# Fitting a minibinder to a Cryptosporidium ADF-H domain

How can a binder cover greasy side chains while accommodating the charges beside them? That is the problem at this site on an ADF-H domain-containing protein from Cryptosporidium, where a helix bearing methionine and valine also carries lysine and arginine, with acidic loops nearby.

Target sequence: MSSGVKIHQDCIDAFQKQKIRKQHRYLLYKMDSTYENIILFKASGPEETYEDFLKSIPETECFYATIDLPDPNGQTPKLIFLMFTPENAKVKDRMVFASSKDGFVKKLEGVHGKLLQASERSDLDYKLVADQYF

Starting binder, 69 residues: DEILYRIYMKEFNEYLLRYLYRYYEERQRELERAGRKEKSEEELEKELEEIAKRMRREFRRYLEELLRQ

Computed backbone of the complex, before any changes:
């Protein structure tokens, strides 16, 4: 399934800086108000933590994120992709995010092949997420 | 058990969103052919919300009964 939603260049530019230069612990992306483009919503600093990510995300809105996920044992972090589609978000938002995911991930070369999908904030607890990647 | 329930509910939710996306596209085409696309957008979004709520509730009830047996 894929939608016709386009990807704003800011998303790609920020992701490259995250991947290559480690400039961002996490990036947050959302749809613009007309569902025409995926846009960059927030770019973290490099010293922000996973806990800072959890404090920064909307609780009732859909978003995508790319996160340089720390290893609990201190080894090399993994660059992961997250789609958050909470059950209390508008159904149209949830549909559009779900249908646009694969097209967006294709433009984010280098993210881990296992995509994280979550519908509840508790799904994002660090231990639960880290167990899936490490 | 609760692990199976959670797995099935996640898979159902993914299916539901794909179903609703196809439904939305087909309804948009129907409304466009009838010349009523602009007037019906709010009604269509409300319709999607009602379908999603109903299907999720019915599946949850079915799954809980199946796993209780």
């Amino acid at each position: 399934m894929s939608s016709g939603v386009k990807i704003h260049q800011d998303c790609i530019d920020a992701f490259q800086k995250q991947k290559i230069r480690k400039q961002h612990r996490y990036l947050l992306y959302k749809m613009d108000s007309t569902y025409e483009n995926i846009i960059l919503f927030k770019a973290s600093g490099p010293e922000e933590t996973y806990e800072d990510f959890l404090k920064s995300i909307p609780e009732t809105e859909c978003f995508y994120a790319t996160i340089d996920l720390p290893d609990p044992n201190g080894q090399t972090p993994k660059l992961i992709f997250l789609m958050f589609t909470p059950e209390n978000a508008k159904v149209k938002d949830r549909m559009v995010f779900a249908s646009s995911k694969d097209g967006f991930v294709k433009k984010l070369e280098g993210v881990h092949g296992k995509l994280l999908q979550a519908s509840e904030r508790s799904d994002l607890d660090y231990k639960l997420v880290a167990d899936q990647y490490f | 058990d609760e692990i199976l329930y959670r797995i099935y509910m996640k898979e159902f939710n993914e299916y539901l969103l794909r179903y609703l996306y196809r439904y939305y596209e087909e309804r948009q085409r129907e409304l466009e052919r009838a010349g009523r696309k602009e007037k019906s957008e709010e009604e269509l979004e409300k319709e999607l919300e009602e379908i999603a709520k109903r299907m999720r509730r019915e599946f949850r009830r079915y799954l809980e009964e199946l796993l209780r047996q």

All structures and outcomes here come from computation, not experiment. Each step makes substitutions in the parent sequence, the best binder so far, and is compared with it.

## Step 1: Y21W and L48P

What follows from tryptophan in the binder's first helix and proline in its second? The design ranks worse. Tyr21 originally rests against the target's Met1, Ser3 and Ser99, and Leu48 against its Met95, but the variant has no reliable bound model. Proline may disrupt the helix, or tryptophan may be too bulky.

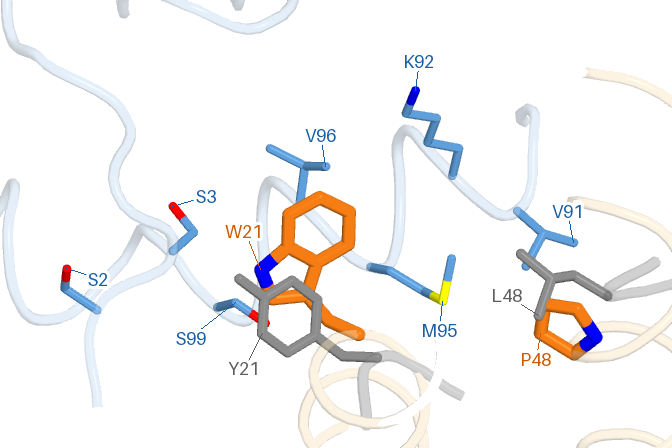
Y21W and L48P near the target's Ser3, Met95 and Ser99, with old side chains gray, new ones orange and target residues blue. Dashes in these pictures mark polar contacts in a single prediction; the description keeps to bonds found in a majority of the models.

## Step 2: L17F and Y21H

How do two new rings in the first helix fare? They are computed to be unfavorable. Leu17 lies against the target's Arg94, Met95 and Ala98, where phenylalanine would need more room, while histidine offers less surface than Tyr21. The variant's placement is uncertain, so these explanations are tentative.

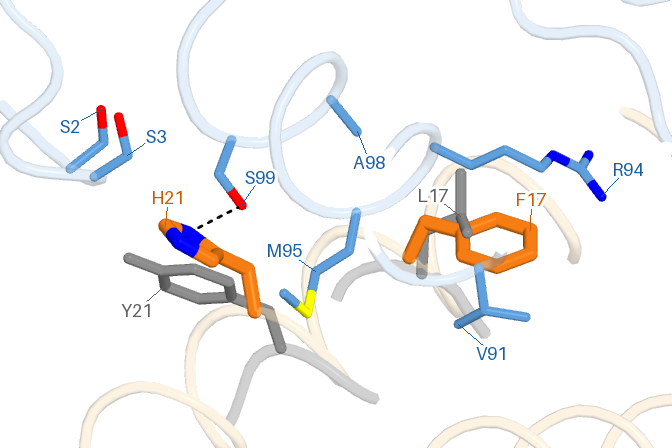
L17F and Y21H with the target's Ser3, Arg94, Met95 and Ala98.

## Step 3: L17A and A52G

What if both helices get a smaller residue? The pair is predicted to weaken binding. Alanine removes most of Leu17's packing surface, and glycine may loosen the helix where Ala52 grazes the target's Val91. No dependable complex emerges to test either idea.

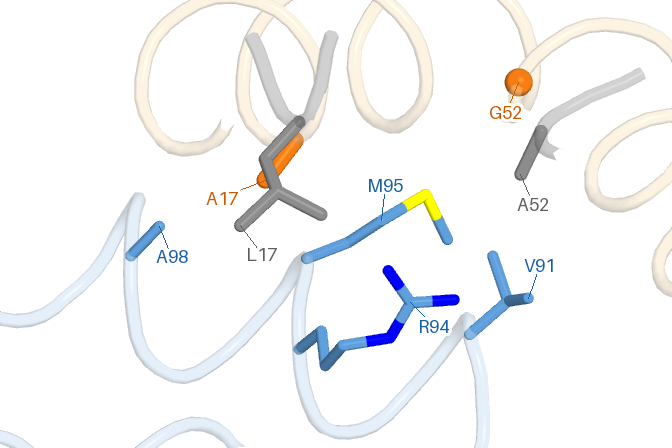
L17A and A52G beside the target's Val91, Arg94 and Met95.

## Step 4: L17N and A52S

How do polar residues do at those positions? The design ranks far better and becomes the parent sequence. Asn17 gives up leucine's contacts with the target's Met95 and Ala98, but both it and Ser52 hydrogen-bond to the target's Arg94. Satisfying that charged group plausibly drives the gain, though the substitutions share the credit.

Elsewhere, the binder's Lys10 and Glu14 reach the target's Gln117, while its Tyr24 loses a hydrogen bond to the target's Lys92.

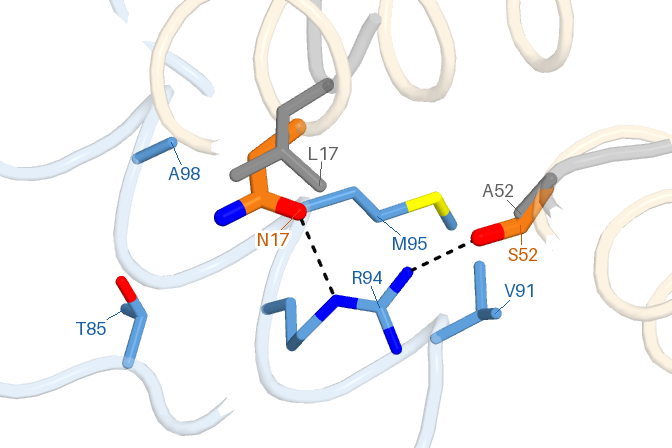
L17N and A52S around the target's Val91 and Arg94.

## Step 5: Y21H and Y24I

What comes of replacing two first-helix tyrosines? The result ranks far worse. Both parent rings cover the target's Met95, and the smaller replacements may leave it poorly packed. Without a trustworthy model of the complex, that remains an inference.

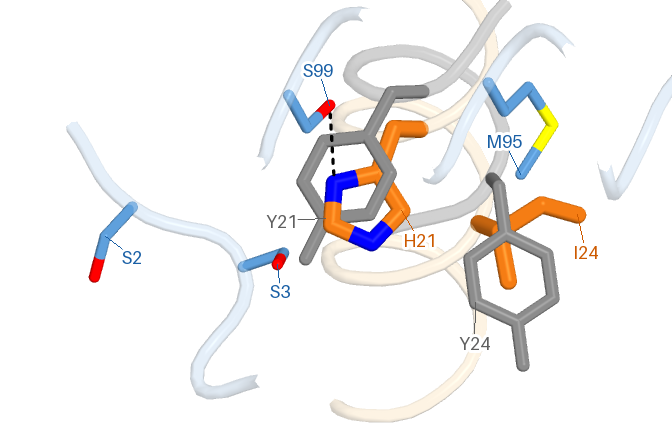
Y21H and Y24I near the target's Ser3, Met95 and Ser99.

## Step 6: E49D and R56K

What happens when charges stay but side chains shorten? Predicted binding weakens sharply. Glu49 packs against the target's Val91 and hydrogen-bonds to its backbone, whereas Asp49 hardly reaches it. Lys56 loses arginine's salt bridge to the target's Glu87 yet stays near the target's positive Arg94. Reach seems to matter for at least one of the pair.

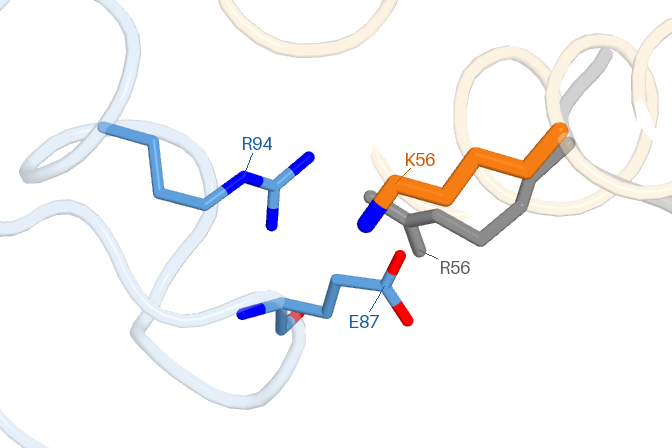
R56K with the target's Glu87 and Arg94.

## Step 7: Y21F

Does removing the hydroxyl of the binder's Tyr21 matter? The ranking barely moves, and tyrosine stays. Phenylalanine keeps the contacts with the target's Ser3, Met95 and Ser99 and adds Met1, suggesting that the ring does the work.

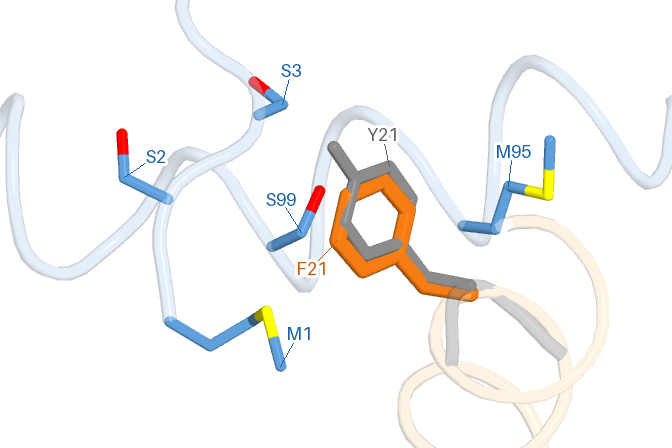
Y21F against the target's Met1, Ser3, Met95 and Ser99.

## Step 8: N13M and E14Y

How do larger, less polar neighbors fare in the first helix? They are predicted to strengthen binding, and both enter the parent sequence. Met13 still touches the target's Glu87, without asparagine's hydrogen bond. Glu14 packs only against the target's Gln117, but Tyr14 also covers Met83, Ala98 and Lys101, hydrogen-bonding to the lysine. That broader coverage is a plausible cause, although neither substitution is tested alone.

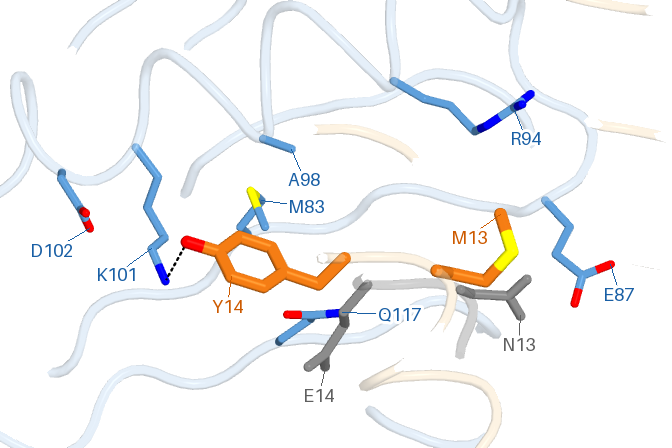
N13M and E14Y among the target's Met83, Glu87, Lys101 and Gln117.

## Step 9: E49D

What does this shortening do by itself? It ranks about level and is not kept. Like glutamate, Asp49 packs against the target's Val91. It adds a salt bridge to the target's Arg94, but the binder's Asn17 loses its hydrogen bond there, perhaps an even trade. This casts suspicion on R56K in step 6, though the parent sequence has since changed.

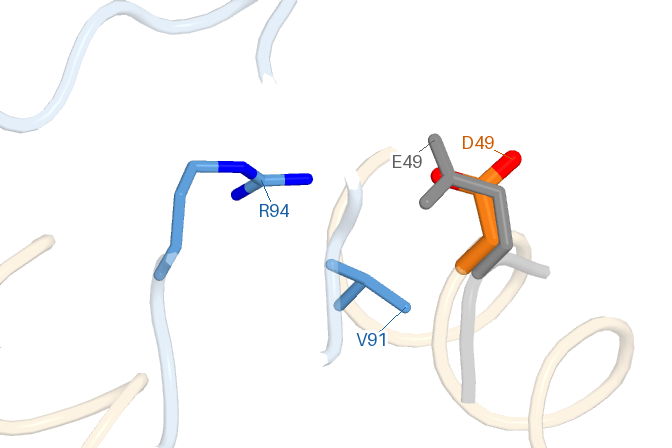
E49D beside the target's Val91 and Arg94.

## Step 10: Y14H and L20N

What is the effect of more polarity along the first helix? It is computed to be strongly unfavorable. Histidine may not span Tyr14's patch on the target, from Met83 to Lys101, and asparagine replaces Leu20's greasy contact with the target's Met95. The modelled docking is too uncertain to separate these effects.

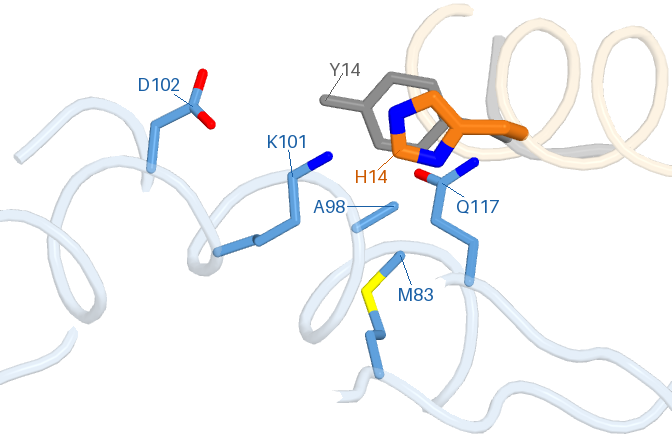
Y14H near the target's Met83, Lys101 and Gln117.

## Step 11: R6A

What if an arginine near the binder's start is trimmed away? Predicted binding is essentially unchanged, and Arg6 stays. Its salt bridge to the target's Asp123 and hydrogen bond to Ser122 disappear, leaving alanine brushing Glu120. Such polar contacts may gain little over contact with water.

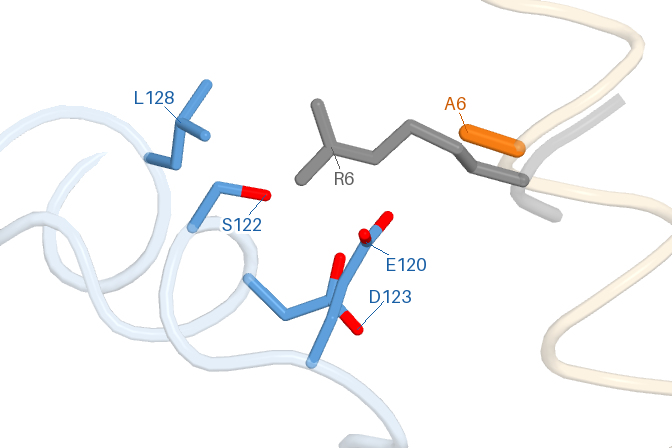
R6A with the target's Glu120, Ser122 and Asp123.

## Step 12: K10I

How does a branched hydrocarbon compare with this first-helix lysine? It ranks better and joins the parent sequence. Lys10 hydrogen-bonds through its backbone to the target's Gln117, whereas Ile10 packs against both Gln117 and Asp123. The binder's Arg6 and Met13 also reach the target's Ser119. A snugger fit probably explains the gain, since even polar residues offer carbon surfaces to pack against.

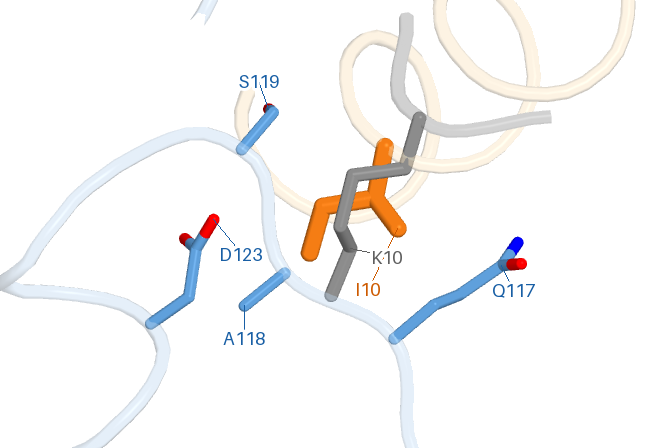
K10I against the target's Gln117, Ser119 and Asp123.

## Step 13: Y21F and E41D

What follows from losing a hydroxyl and shortening an acid? The design ranks much the same and is set aside. Phe21 loses tyrosine's hydrogen bond to the target's Ser3 backbone and its contact with Val96. Asp41 loses the salt bridge to the target's Lys92, perhaps tolerable because the binder's Glu45 also pairs with that lysine.

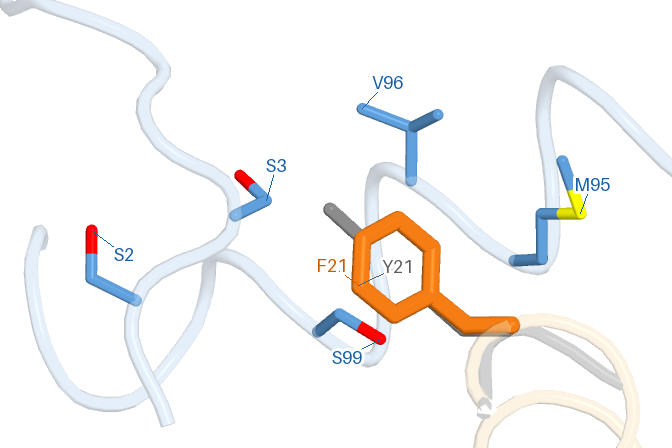
Y21F near the target's Ser3, Met95 and Val96.

## Step 14: R18V

What does valine do in place of the binder's Arg18? The change is computed to be neutral and is not carried forward. Both residues touch the target's Ala98, so this contact apparently needs neither length nor charge.

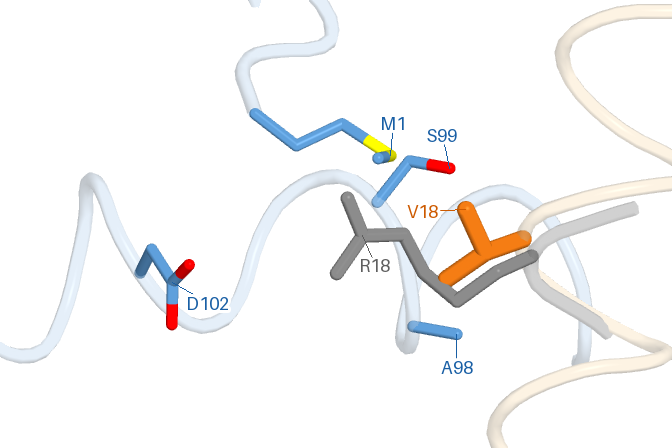
R18V beside the target's Ala98 and Asp102.

## Step 15: Y21F

How does this substitution fare alone in the current parent sequence? Again the ranking holds steady, and tyrosine remains. The ring still covers the target's Ser3, Met95 and Ser99, so the lost backbone hydrogen bond seems dispensable.

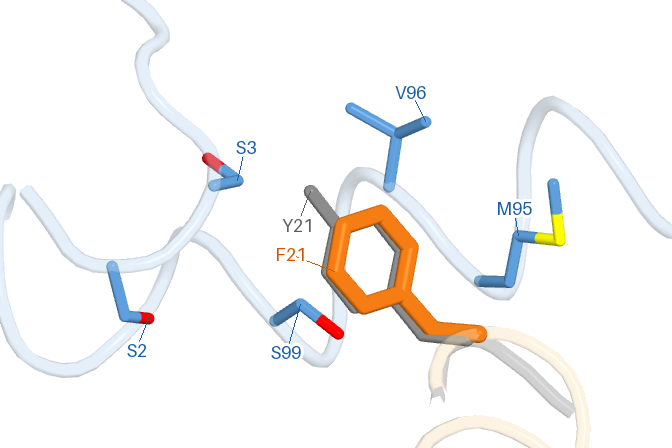
Y21F with the target's Ser3, Met95 and Ser99.

## Step 16: M9A and R18K

What about trimming a methionine and swapping one base for another? Predicted binding hardly changes, and neither is adopted. Met9 only skims the target's Glu87 and Ser119, so alanine has little to lose, and Lys18 preserves arginine's contact with the target's Ala98.

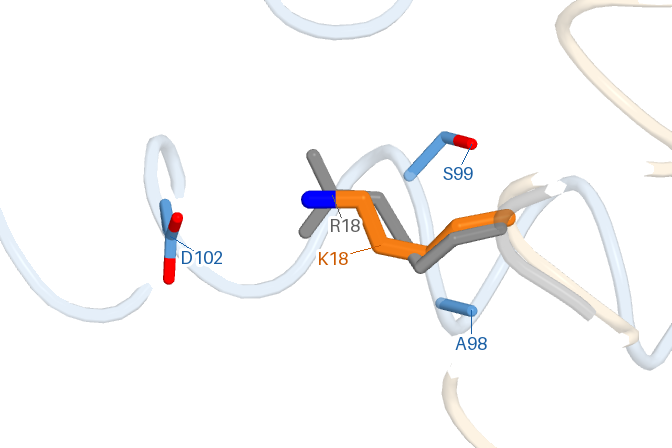
R18K near the target's Ala98 and Asp102.

## Step 17: R6L and E11N

How does the first helix respond to losing opposite charges? The design ranks far worse. Arg6 by now forms salt bridges with the target's Glu87, Glu120 and Asp123, while leucine just grazes Asp123. Position 11 scarcely touches the target's Gln117 either way, and the binder's Ile10, Met13 and Leu20 each lose some packing. Alanine was tolerated at position 6 earlier, so arginine may matter more in this parent, leucine may fit badly, or E11N may contribute.

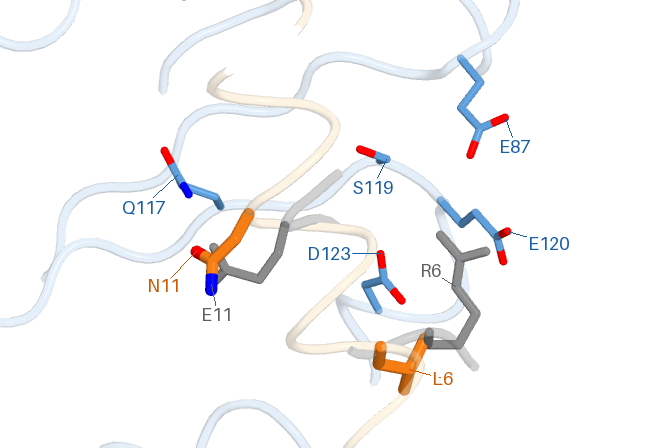
R6L and E11N with the target's Glu87, Gln117, Glu120 and Asp123.

## What this target wants

The best design comes from step 12 and carries K10I, N13M, E14Y, L17N and A52S. It ranks far better than the start, and its interface is predicted with confidence.

Final binder: DEILYRIYMIEFMYYLNRYLYRYYEERQRELERAGRKEKSEEELEKELEEISKRMRREFRRYLEELLRQ

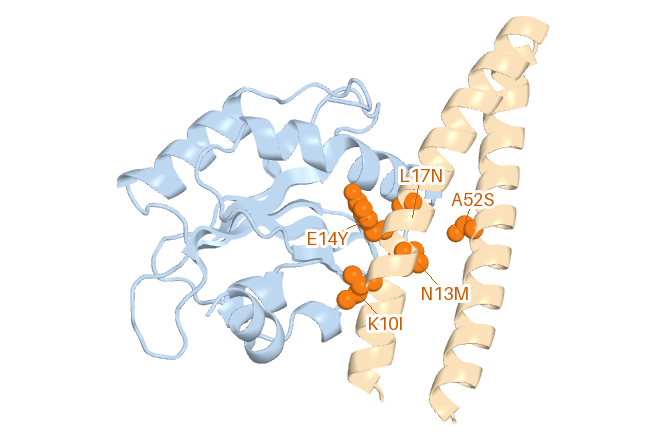
The final complex, with the target pale blue, the binder pale orange and side chains changed from the start as orange spheres.

The predictions favor nonpolar cover for the target's Val91 and Met95, supplied by the binder's Leu20, Tyr24, Leu48 and either tyrosine or phenylalanine at 21. Beside that patch, they favor small hydrogen-bonding side chains at binder positions 17 and 52, facing the target's Arg94. Toward the target's Gln117, they favor isoleucine at 10 and tyrosine at 14, the latter introduced with methionine at 13.

Binder positions 9, 18, 41 and 49 tolerate the replacements tried, while the arginines at 6 and 56, facing target acids, are safer retained. The computed results caution against proline or glycine in the second helix and smaller or more polar residues at 14, 20, 21 and 24, although each of these warnings rests on paired substitutions.